Q: The target is a DUF4440 domain-containing protein from Pseudomonadota, with the sequence: MNEPNPYFQEVVDAHVDIERWLSGRAEHGLLPALLERFSPHFSMVAARGAALDRAGLDALFRQGRGQRSGLRIEIDELKQIGAWRDGAVIGYRETQTDGEGRSNTRRSTVVFERDAASRIVWRHLHETLLGA

The starting minibinder is: NQDEDDEIIRKLLEIMFKLFMAMEFLYIRAQNTKDPKVKKKLRRLADKFLDMYNEVNRIKQEYKKRQ

Predicted complex (target, then binder):
Amino acid sequence: MNEPNPYFQEVVDAHVDIERWLSGRAEHGLLPALLERFSPHFSMVAARGAALDRAGLDALFRQGRGQRSGLRIEIDELKQIGAWRDGAVIGYRETQTDGEGRSNTRRSTVVFERDAASRIVWRHLHETLLGA
Amino acid sequence: NQDEDDEIIRKLLEIMFKLFMAMEFLYIRAQNTKDPKVKKKLRRLADKFLDMYNEVNRIKQEYKKRQ
Repeated sequence: MNEPNPYFQEVVDAHVDIERWLSGRAEHGLLPALLERFSPHFSMVAARGAALDRAGLDALFRQGRGQRSGLRIEIDELKQIGAWRDGAVIGYRETQTDGEGRSNTRRSTVVFERDAASRIVWRHLHETLLGA
Repeated sequence: NQDEDDEIIRKLLEIMFKLFMAMEFLYIRAQNTKDPKVKKKLRRLADKFLDMYNEVNRIKQEYKKRQ
């Protein structure tokens, strides 16, 4: 009965790829697979209210390779807020540290969908920077 | 001309990326700064980068609507 929640696993797996990409530990070939995790209609509200659409996300990843040297990402406090046949809303906490010991913590809510191939895709992400 | 609009949109996205990174750096640095006067100044500066980001984003959206 201990099957992992696939939406929880996607949160974790995506952040492994994001960590490797932003810290410069991934080959350039990771970028297409990383971008495919996100819906063509993806939108995001980043910490402090900065809005990004899919083009903004693409630019952030394309230009962001290696810009966070030393970045480490830890995910915890995963919670399923809701689920339906072809989607879910997942809450989680994300702690980022850099190579100099500085940290920040975000609490995030993600809306997931399933695409035509039944793959889990990021549809919308809302982040709140804690302690701000 | 649509080719010119595409180039402008690409440049605006590049500007937005740099503003976003500067904003995030400053907020994170403020959180990790003990001196309350310096912390406040860093947050105020980060807020200015966020304001510029939002303005550039509004302009970008106007060009996108023309497509």

All structures and binding outcomes here are predictions, with no experiment behind them.

Would L13T, Y27W and N57I be expected to raise or lower the minibinder's affinity?

A: Lower it, most likely, and by a lot. Binder Leu13 rests against target Ala55, whereas the smaller threonine only grazes target Ala59. Binder Trp27 keeps tyrosine's contact with target Arg48 and adds Leu129, while position 57 stays marginal. Lost hydrophobic packing at 13 is a plausible cause, though the mutations are not separated.

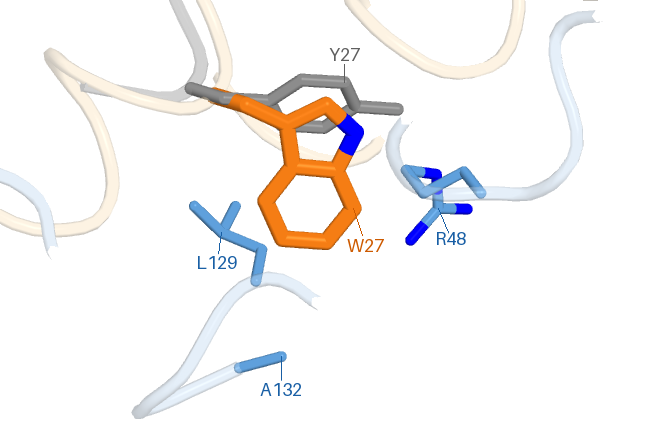
Y27W near target Arg48, Leu129 and Ala132, with the old side chain gray, the new one orange and target residues blue. Dashes in these pictures mark polar contacts in a single prediction; the text goes by what most predictions agree on, which may be fewer bonds.

Q: Do F17K and K64L hurt binding?

A: Yes, predicted binding falls sharply. Binder Phe17 lies against Leu60, Gln63 and Gly64 on a helical stretch of the target. Lysine reaches much the same patch but puts a charge where a nonpolar ring probably fits better. K64L also removes a salt bridge to target Asp53.

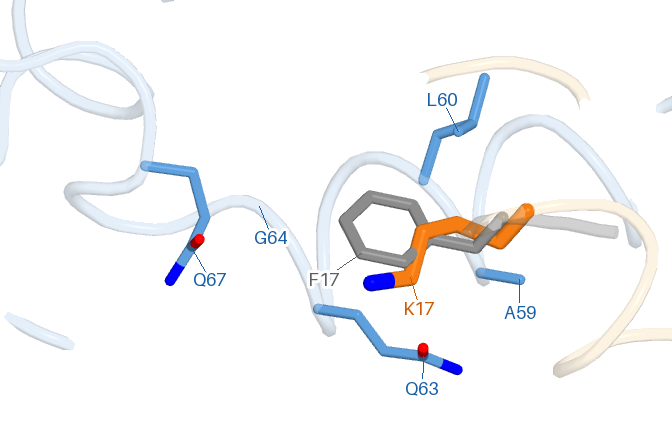
F17K beside target Ala59, Leu60, Gln63 and Gly64.

Q: Do F17Y, M23E, E24P and Q61M compromise binding?

A: No, the candidate roughly matches its parent in the prediction. Binder Tyr17 keeps the ring's contacts and adds a hydrogen bond to the backbone of target Gln63. M23E gains a salt bridge to target Arg48, while E24P gives up one to target Arg106, and binder Gln31 and Asn32 lose their hydrogen bonds to the target backbone. Gains and losses may cancel.

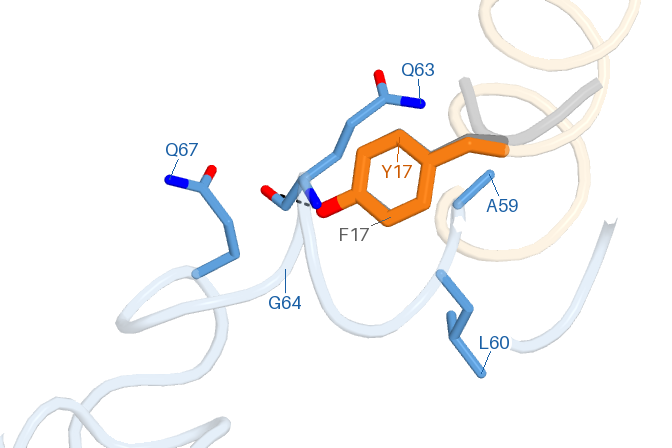
F17Y beside target Leu60, Gln63 and Gly64.

Q: Is the candidate with K11E and Q31M worth pursuing?

A: Not for binding, which is predicted to stay about level. Binder position 11 makes no lasting contact either way. Q31M trades a hydrogen bond to the backbone of target Leu130 for added packing against target Asn104 and Ala132. The starting design remains the parent.

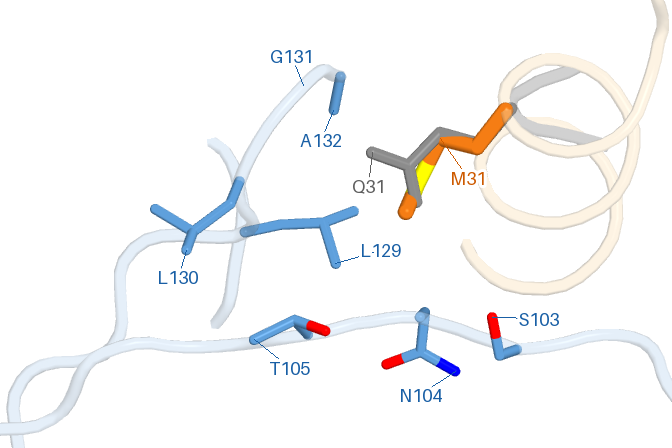
Q31M among target Asn104, Leu129, Leu130 and Ala132.

Q: Would K11A, E14K, Q31M and N32H be expected to raise or lower binding?

A: Raise it, most likely, and this candidate becomes the parent. Binder Met31 sits against target Asn104 and Leu129. Like the residues they replace, binder Lys14 touches target Gln63, and binder His32 meets target Arg102 and the Ser103 backbone. Binder Ala11 has no steady partner. With so little changed, the contacts do not explain the gain.

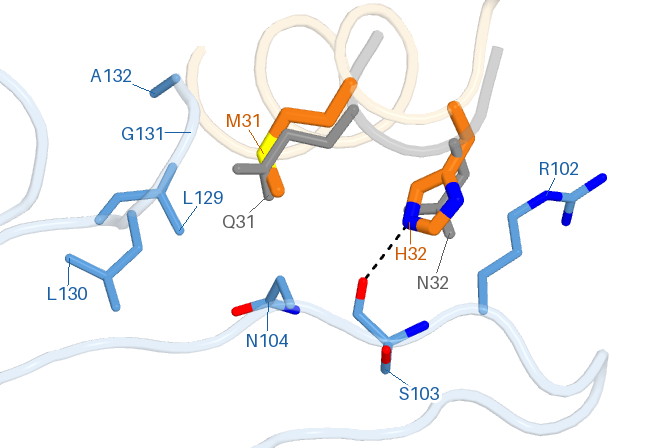
Q31M and N32H near target Arg102, Ser103, Asn104 and Leu129.

Q: Do Y27M and I28N hurt binding?

A: No, computed binding is essentially unchanged, so the parent stays. Binder Met27 still leans on target Arg48 and also reaches Ala132. That may offset the weaker contact of binder Asn28 with target Asn104 and the lost packing of binder Leu50 against target Arg48.

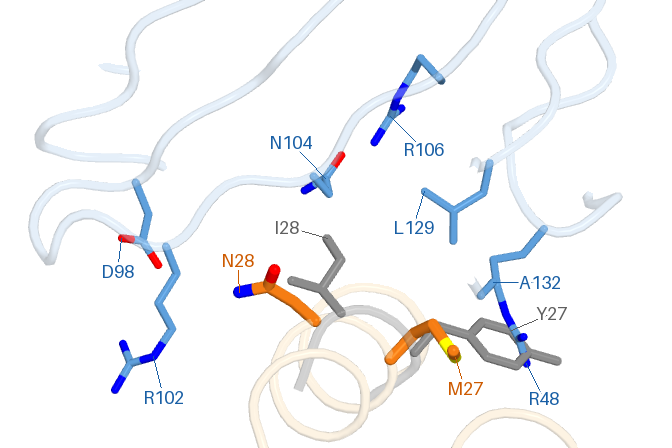
Y27M and I28N near target Arg48, Asp98, Asn104 and Ala132.

Q: Do F17W, F20A, Y27K and K64R compromise binding?

A: Yes, severely in the prediction, which cannot place the binder reliably, so the new contacts are unknown. In the parent, binder Phe20 covers target Ala46, Ala50 and Leu60. Alanine would probably leave that hydrophobic patch unfilled, and Y27K would bring a positive charge near target Arg48, but no single mutation can be blamed.

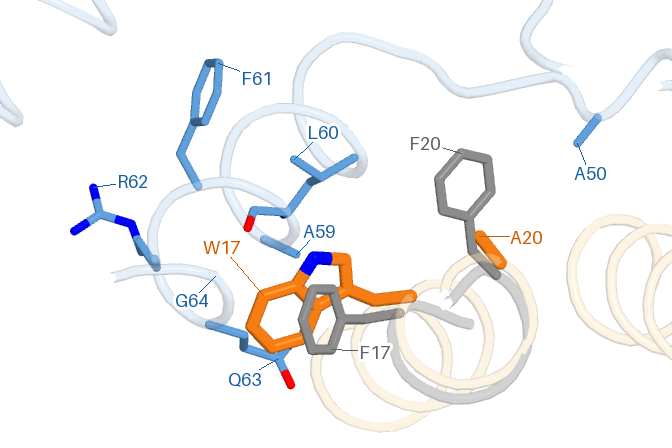
F17W and F20A laid onto the parent's pose, near target Ala50, Leu60 and Gln63.

Q: Is the candidate with K14Y, Y27F and R43M worth pursuing?

A: No, it is predicted to bind worse. Binder Tyr14 still meets target Gln63, binder Phe27 touches target Arg48, Leu129 and Ala132, and position 43 remains peripheral. The cost may be indirect, since binder Ile28 and Leu50 lose their packing against target Asn104 and Arg48, respectively.

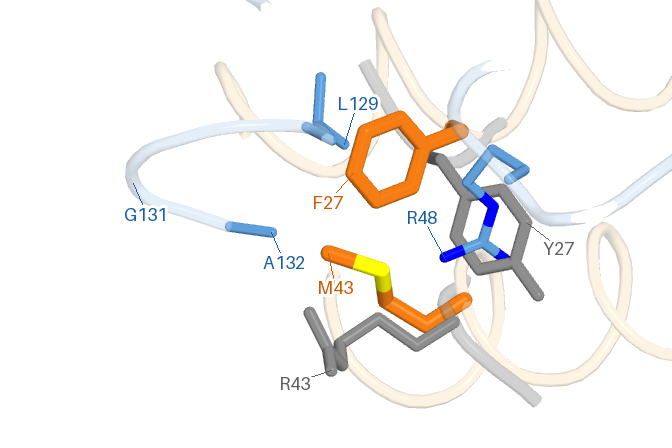
Y27F and R43M near target Arg48, Leu129, Gly131 and Ala132.

Q: Would E7R, K14D, R43E and K64A be expected to raise or lower binding?

A: Lower it, most likely. Binder Asp14 forms a hydrogen bond with target Gln63, but the other new side chains find no steady partner. The salt bridges from binder Lys64 to target Asp53 and from binder Glu24 to target Arg106 disappear, as does packing by binder Ile28. These losses may add up.

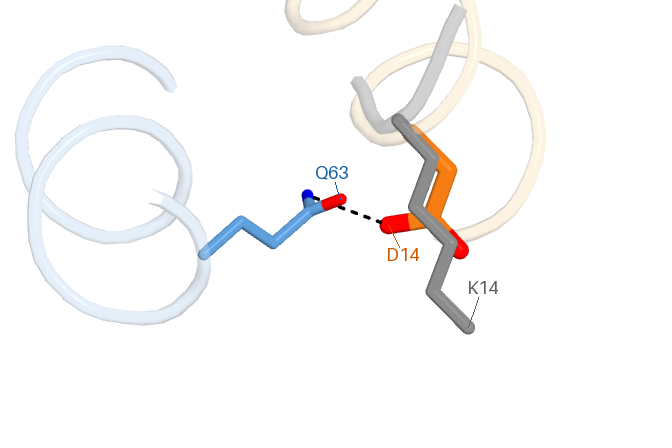
K14D beside target Gln63.

Q: Do I28Q, R29Q and M31W hurt binding?

A: Yes, modelled binding is far weaker, even though R29Q removes a positive charge close to target Arg102. Binder Gln28 only brushes target Asn104, and binder Trp31 leaves target Leu129 for Ser103 and Ala132. The salt bridge to target Arg106 goes too, so the bulky ring may be unsettling its neighbours.

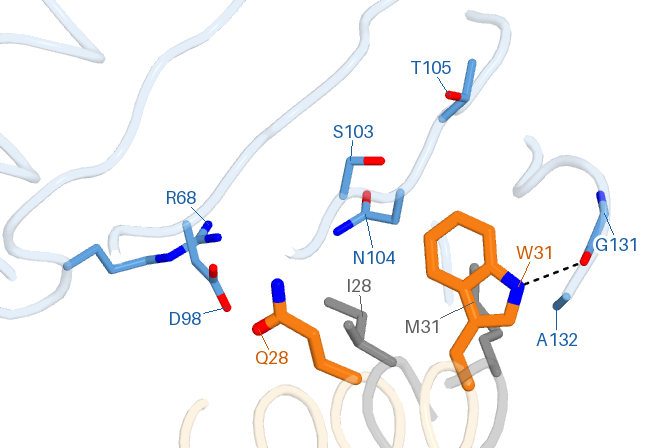
M31W and I28Q near target Arg68, Ser103, Asn104 and Ala132.

Q: Do F17N, M31F and N57M compromise binding?

A: Yes, a large loss is predicted. Binder Asn17 hydrogen-bonds to target Gln63 but lacks the ring's broad surface and loses target Gly64. Binder Phe31 touches target Gly131 instead of Asn104 and Leu129. N57M removes the parent's hydrogen bond to the backbone of target Ala51. Any of these could contribute.

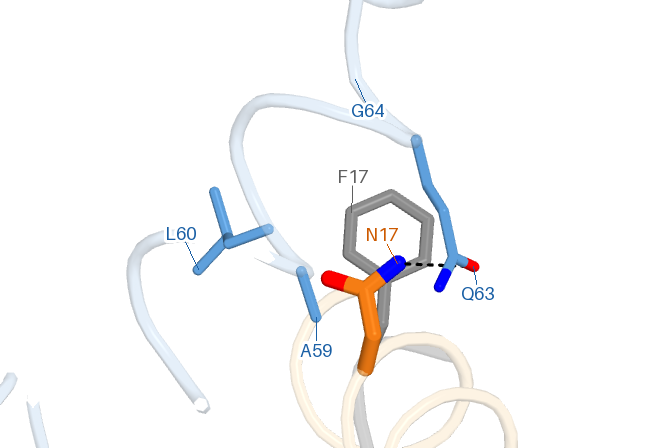
F17N beside target Leu60, Gln63 and Gly64.

Q: Is the candidate with A11K and M31Q worth pursuing?

A: No, restoring these starting residues weakens predicted binding. Binder Gln31 regains its hydrogen bond to target Leu130 but gives up packing against target Asn104 and Leu129. Since binder position 11 has no steady contact, losing the methionine is the likelier cause. Its value may depend on its neighbours, as Q31M with K11E brings no gain.

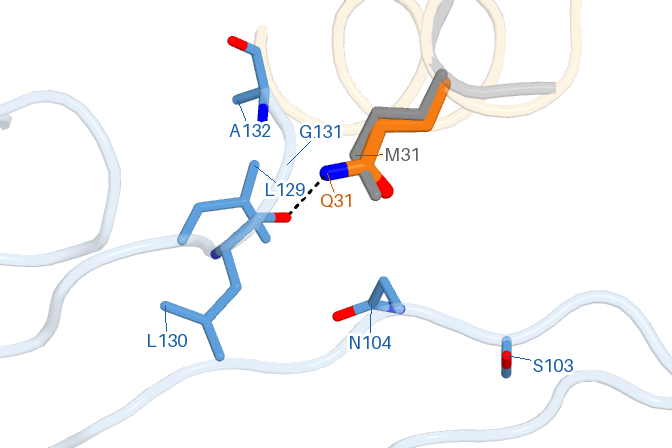
M31Q among target Asn104, Leu129, Leu130 and Gly131.

Q: Would M23E, I28N and K39R be expected to raise or lower binding?

A: Raise it, most likely, and all three pass into the new parent. Where binder Met23 hardly reaches the target, glutamate lies against target Arg48 and pairs with its charge. Binder Asn28 makes only faint contact and Arg39 none that lasts, while binder Glu24 gains a salt bridge to target Arg68. The new charge pairs probably help, though no mutation is isolated.

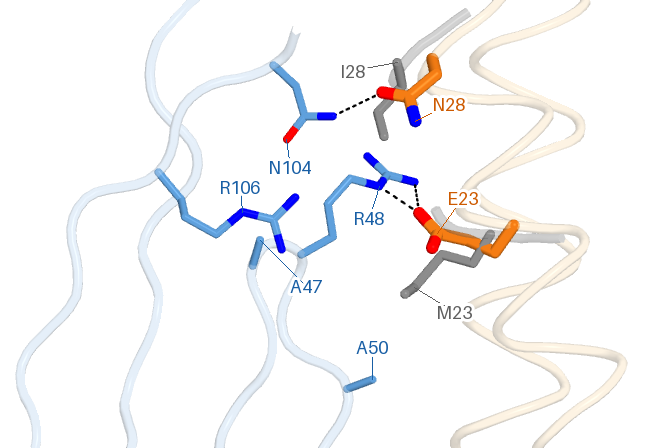
I28N and M23E near target Arg48, Ala50 and Asn104.

Q: Do E24S and Y27E hurt binding?

A: No, predicted binding is about the same, and neither is kept. E24S gives up salt bridges to target Arg68 and Arg106, while Y27E preserves its packing and adds a bridge to target Arg48. One charge pairing may compensate for the others.

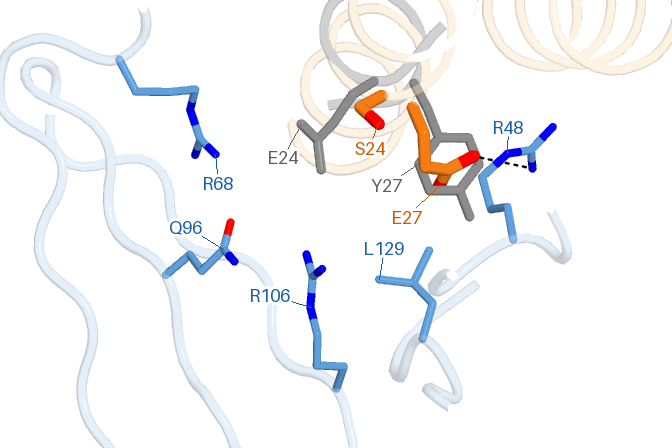
Y27E and E24S near target Arg48, Arg68, Arg106 and Leu129.

Q: Do K14Y and H32K compromise binding?

A: Yes, it is expected to weaken. Binder Tyr14 keeps the contact with target Gln63. Binder Lys32 hydrogen-bonds to the backbone of target Ser103, but brings a positive charge beside target Arg102, which loses its packing with binder Arg29. The bridge to target Arg68 also goes. Repulsion is plausible, although K14Y appears in an earlier weaker candidate too.

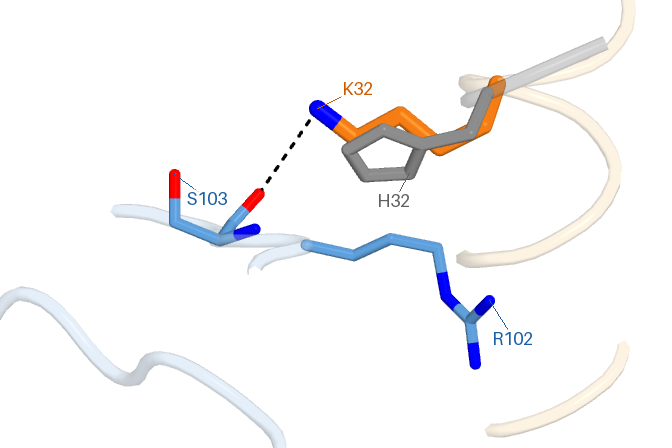
H32K beside target Arg102 and Ser103.

Q: Is the candidate with F17L, H32Q and N57I worth pursuing?

A: No, it is predicted to bind far worse. Binder Leu17 shifts to target Gly56 and Ala59, leaving the ring's patch, and binder Leu13 loses target Ala55. N57I removes the hydrogen bond to target Ala51, while H32Q gains bonds to target Asp98 and Arg102. Hydrophobicity alone may not be enough at position 17.

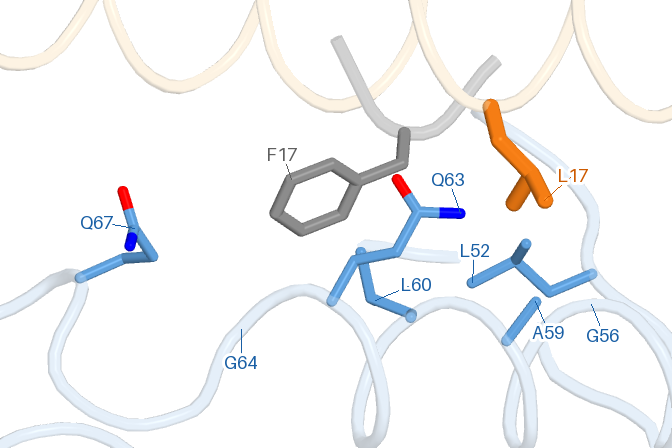
F17L near target Gly56, Ala59, Leu60 and Gln63.

Q: Would Y27M and K60Y be expected to raise or lower binding?

A: Raise it, most likely, making this the parent. Binder Tyr60 replaces lysine's salt bridge to target Asp53 with both packing and a hydrogen bond. Binder Met27 touches target Arg48 and Ala132, while binder Met31 takes over target Leu129. Since Y27M with I28N is neutral, the tyrosine may matter more, but the pair shares the credit.

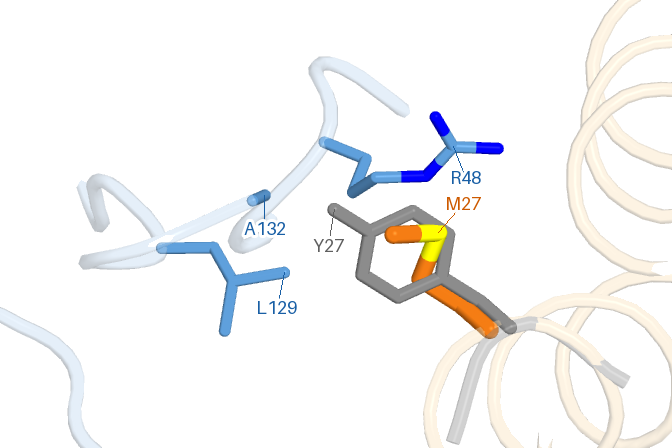
Y27M near target Arg48, Leu129 and Ala132.

Q: Do K14S, K64A and K65A hurt binding?

A: No, computed binding is essentially unchanged, and the parent stays. Binder Ser14 hydrogen-bonds to target Gln63 in place of packing, and position 65 has no steady contact. K64A removes a salt bridge to target Asp53, which seems dispensable here, perhaps because binder Tyr60 also holds that residue.

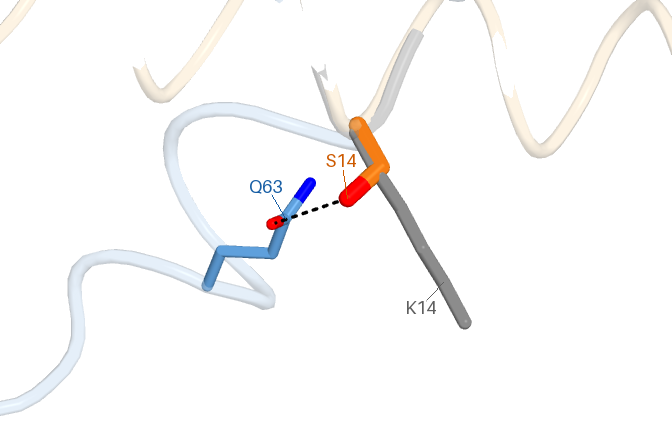
K14S beside target Gln63.

Q: Which design is best overall?

A: The one carrying K11A, E14K, M23E, Y27M, I28N, Q31M, N32H, K39R and K60Y. It is predicted to bind far better than the start, with a confidently modelled interface.

Its sequence is: NQDEDDEIIRALLKIMFKLFMAEEFLMNRAMHTKDPKVRKKLRRLADKFLDMYNEVNRIYQEYKKRQ

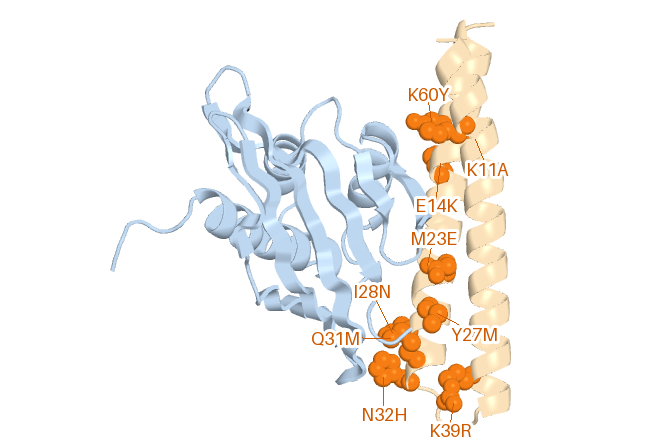
The whole final complex, with the target pale blue, the binder pale orange and side chains that differ from the start as orange spheres.

Q: What does this target want from a binder?

A: The predictions favor a nonpolar core on the binder's first helix: Leu13 against target Ala55, Phe20 over target Ala46, Ala50 and Leu60, and phenylalanine or perhaps tyrosine at 17 against target Leu60, Gln63 and Gly64.

Around that core, they favor acids facing the target's arginines, with binder Glu23 and Asp47 pairing with target Arg48, and binder Glu24, apparently more replaceable, with target Arg106. Flexible methionines at binder positions 27 and 31 suit the surface around target Arg48, Ala132 and Leu129. Hydrogen bonds complete the interface, from binder Asn28 to target Asp98, binder His32 to the backbone of target Ser103, binder Tyr53 and Asn57 to the backbone of target Ala51, and binder Tyr60 to target Asp53.

On the binder, they argue against lysine, asparagine or leucine at 17, smaller residues at 13 or 20, tyrosine at 14, large rings at 31, lysine at 32 and nonpolar replacements for Asn57. Each of these appears only alongside other mutations, so the individual warnings are inferences.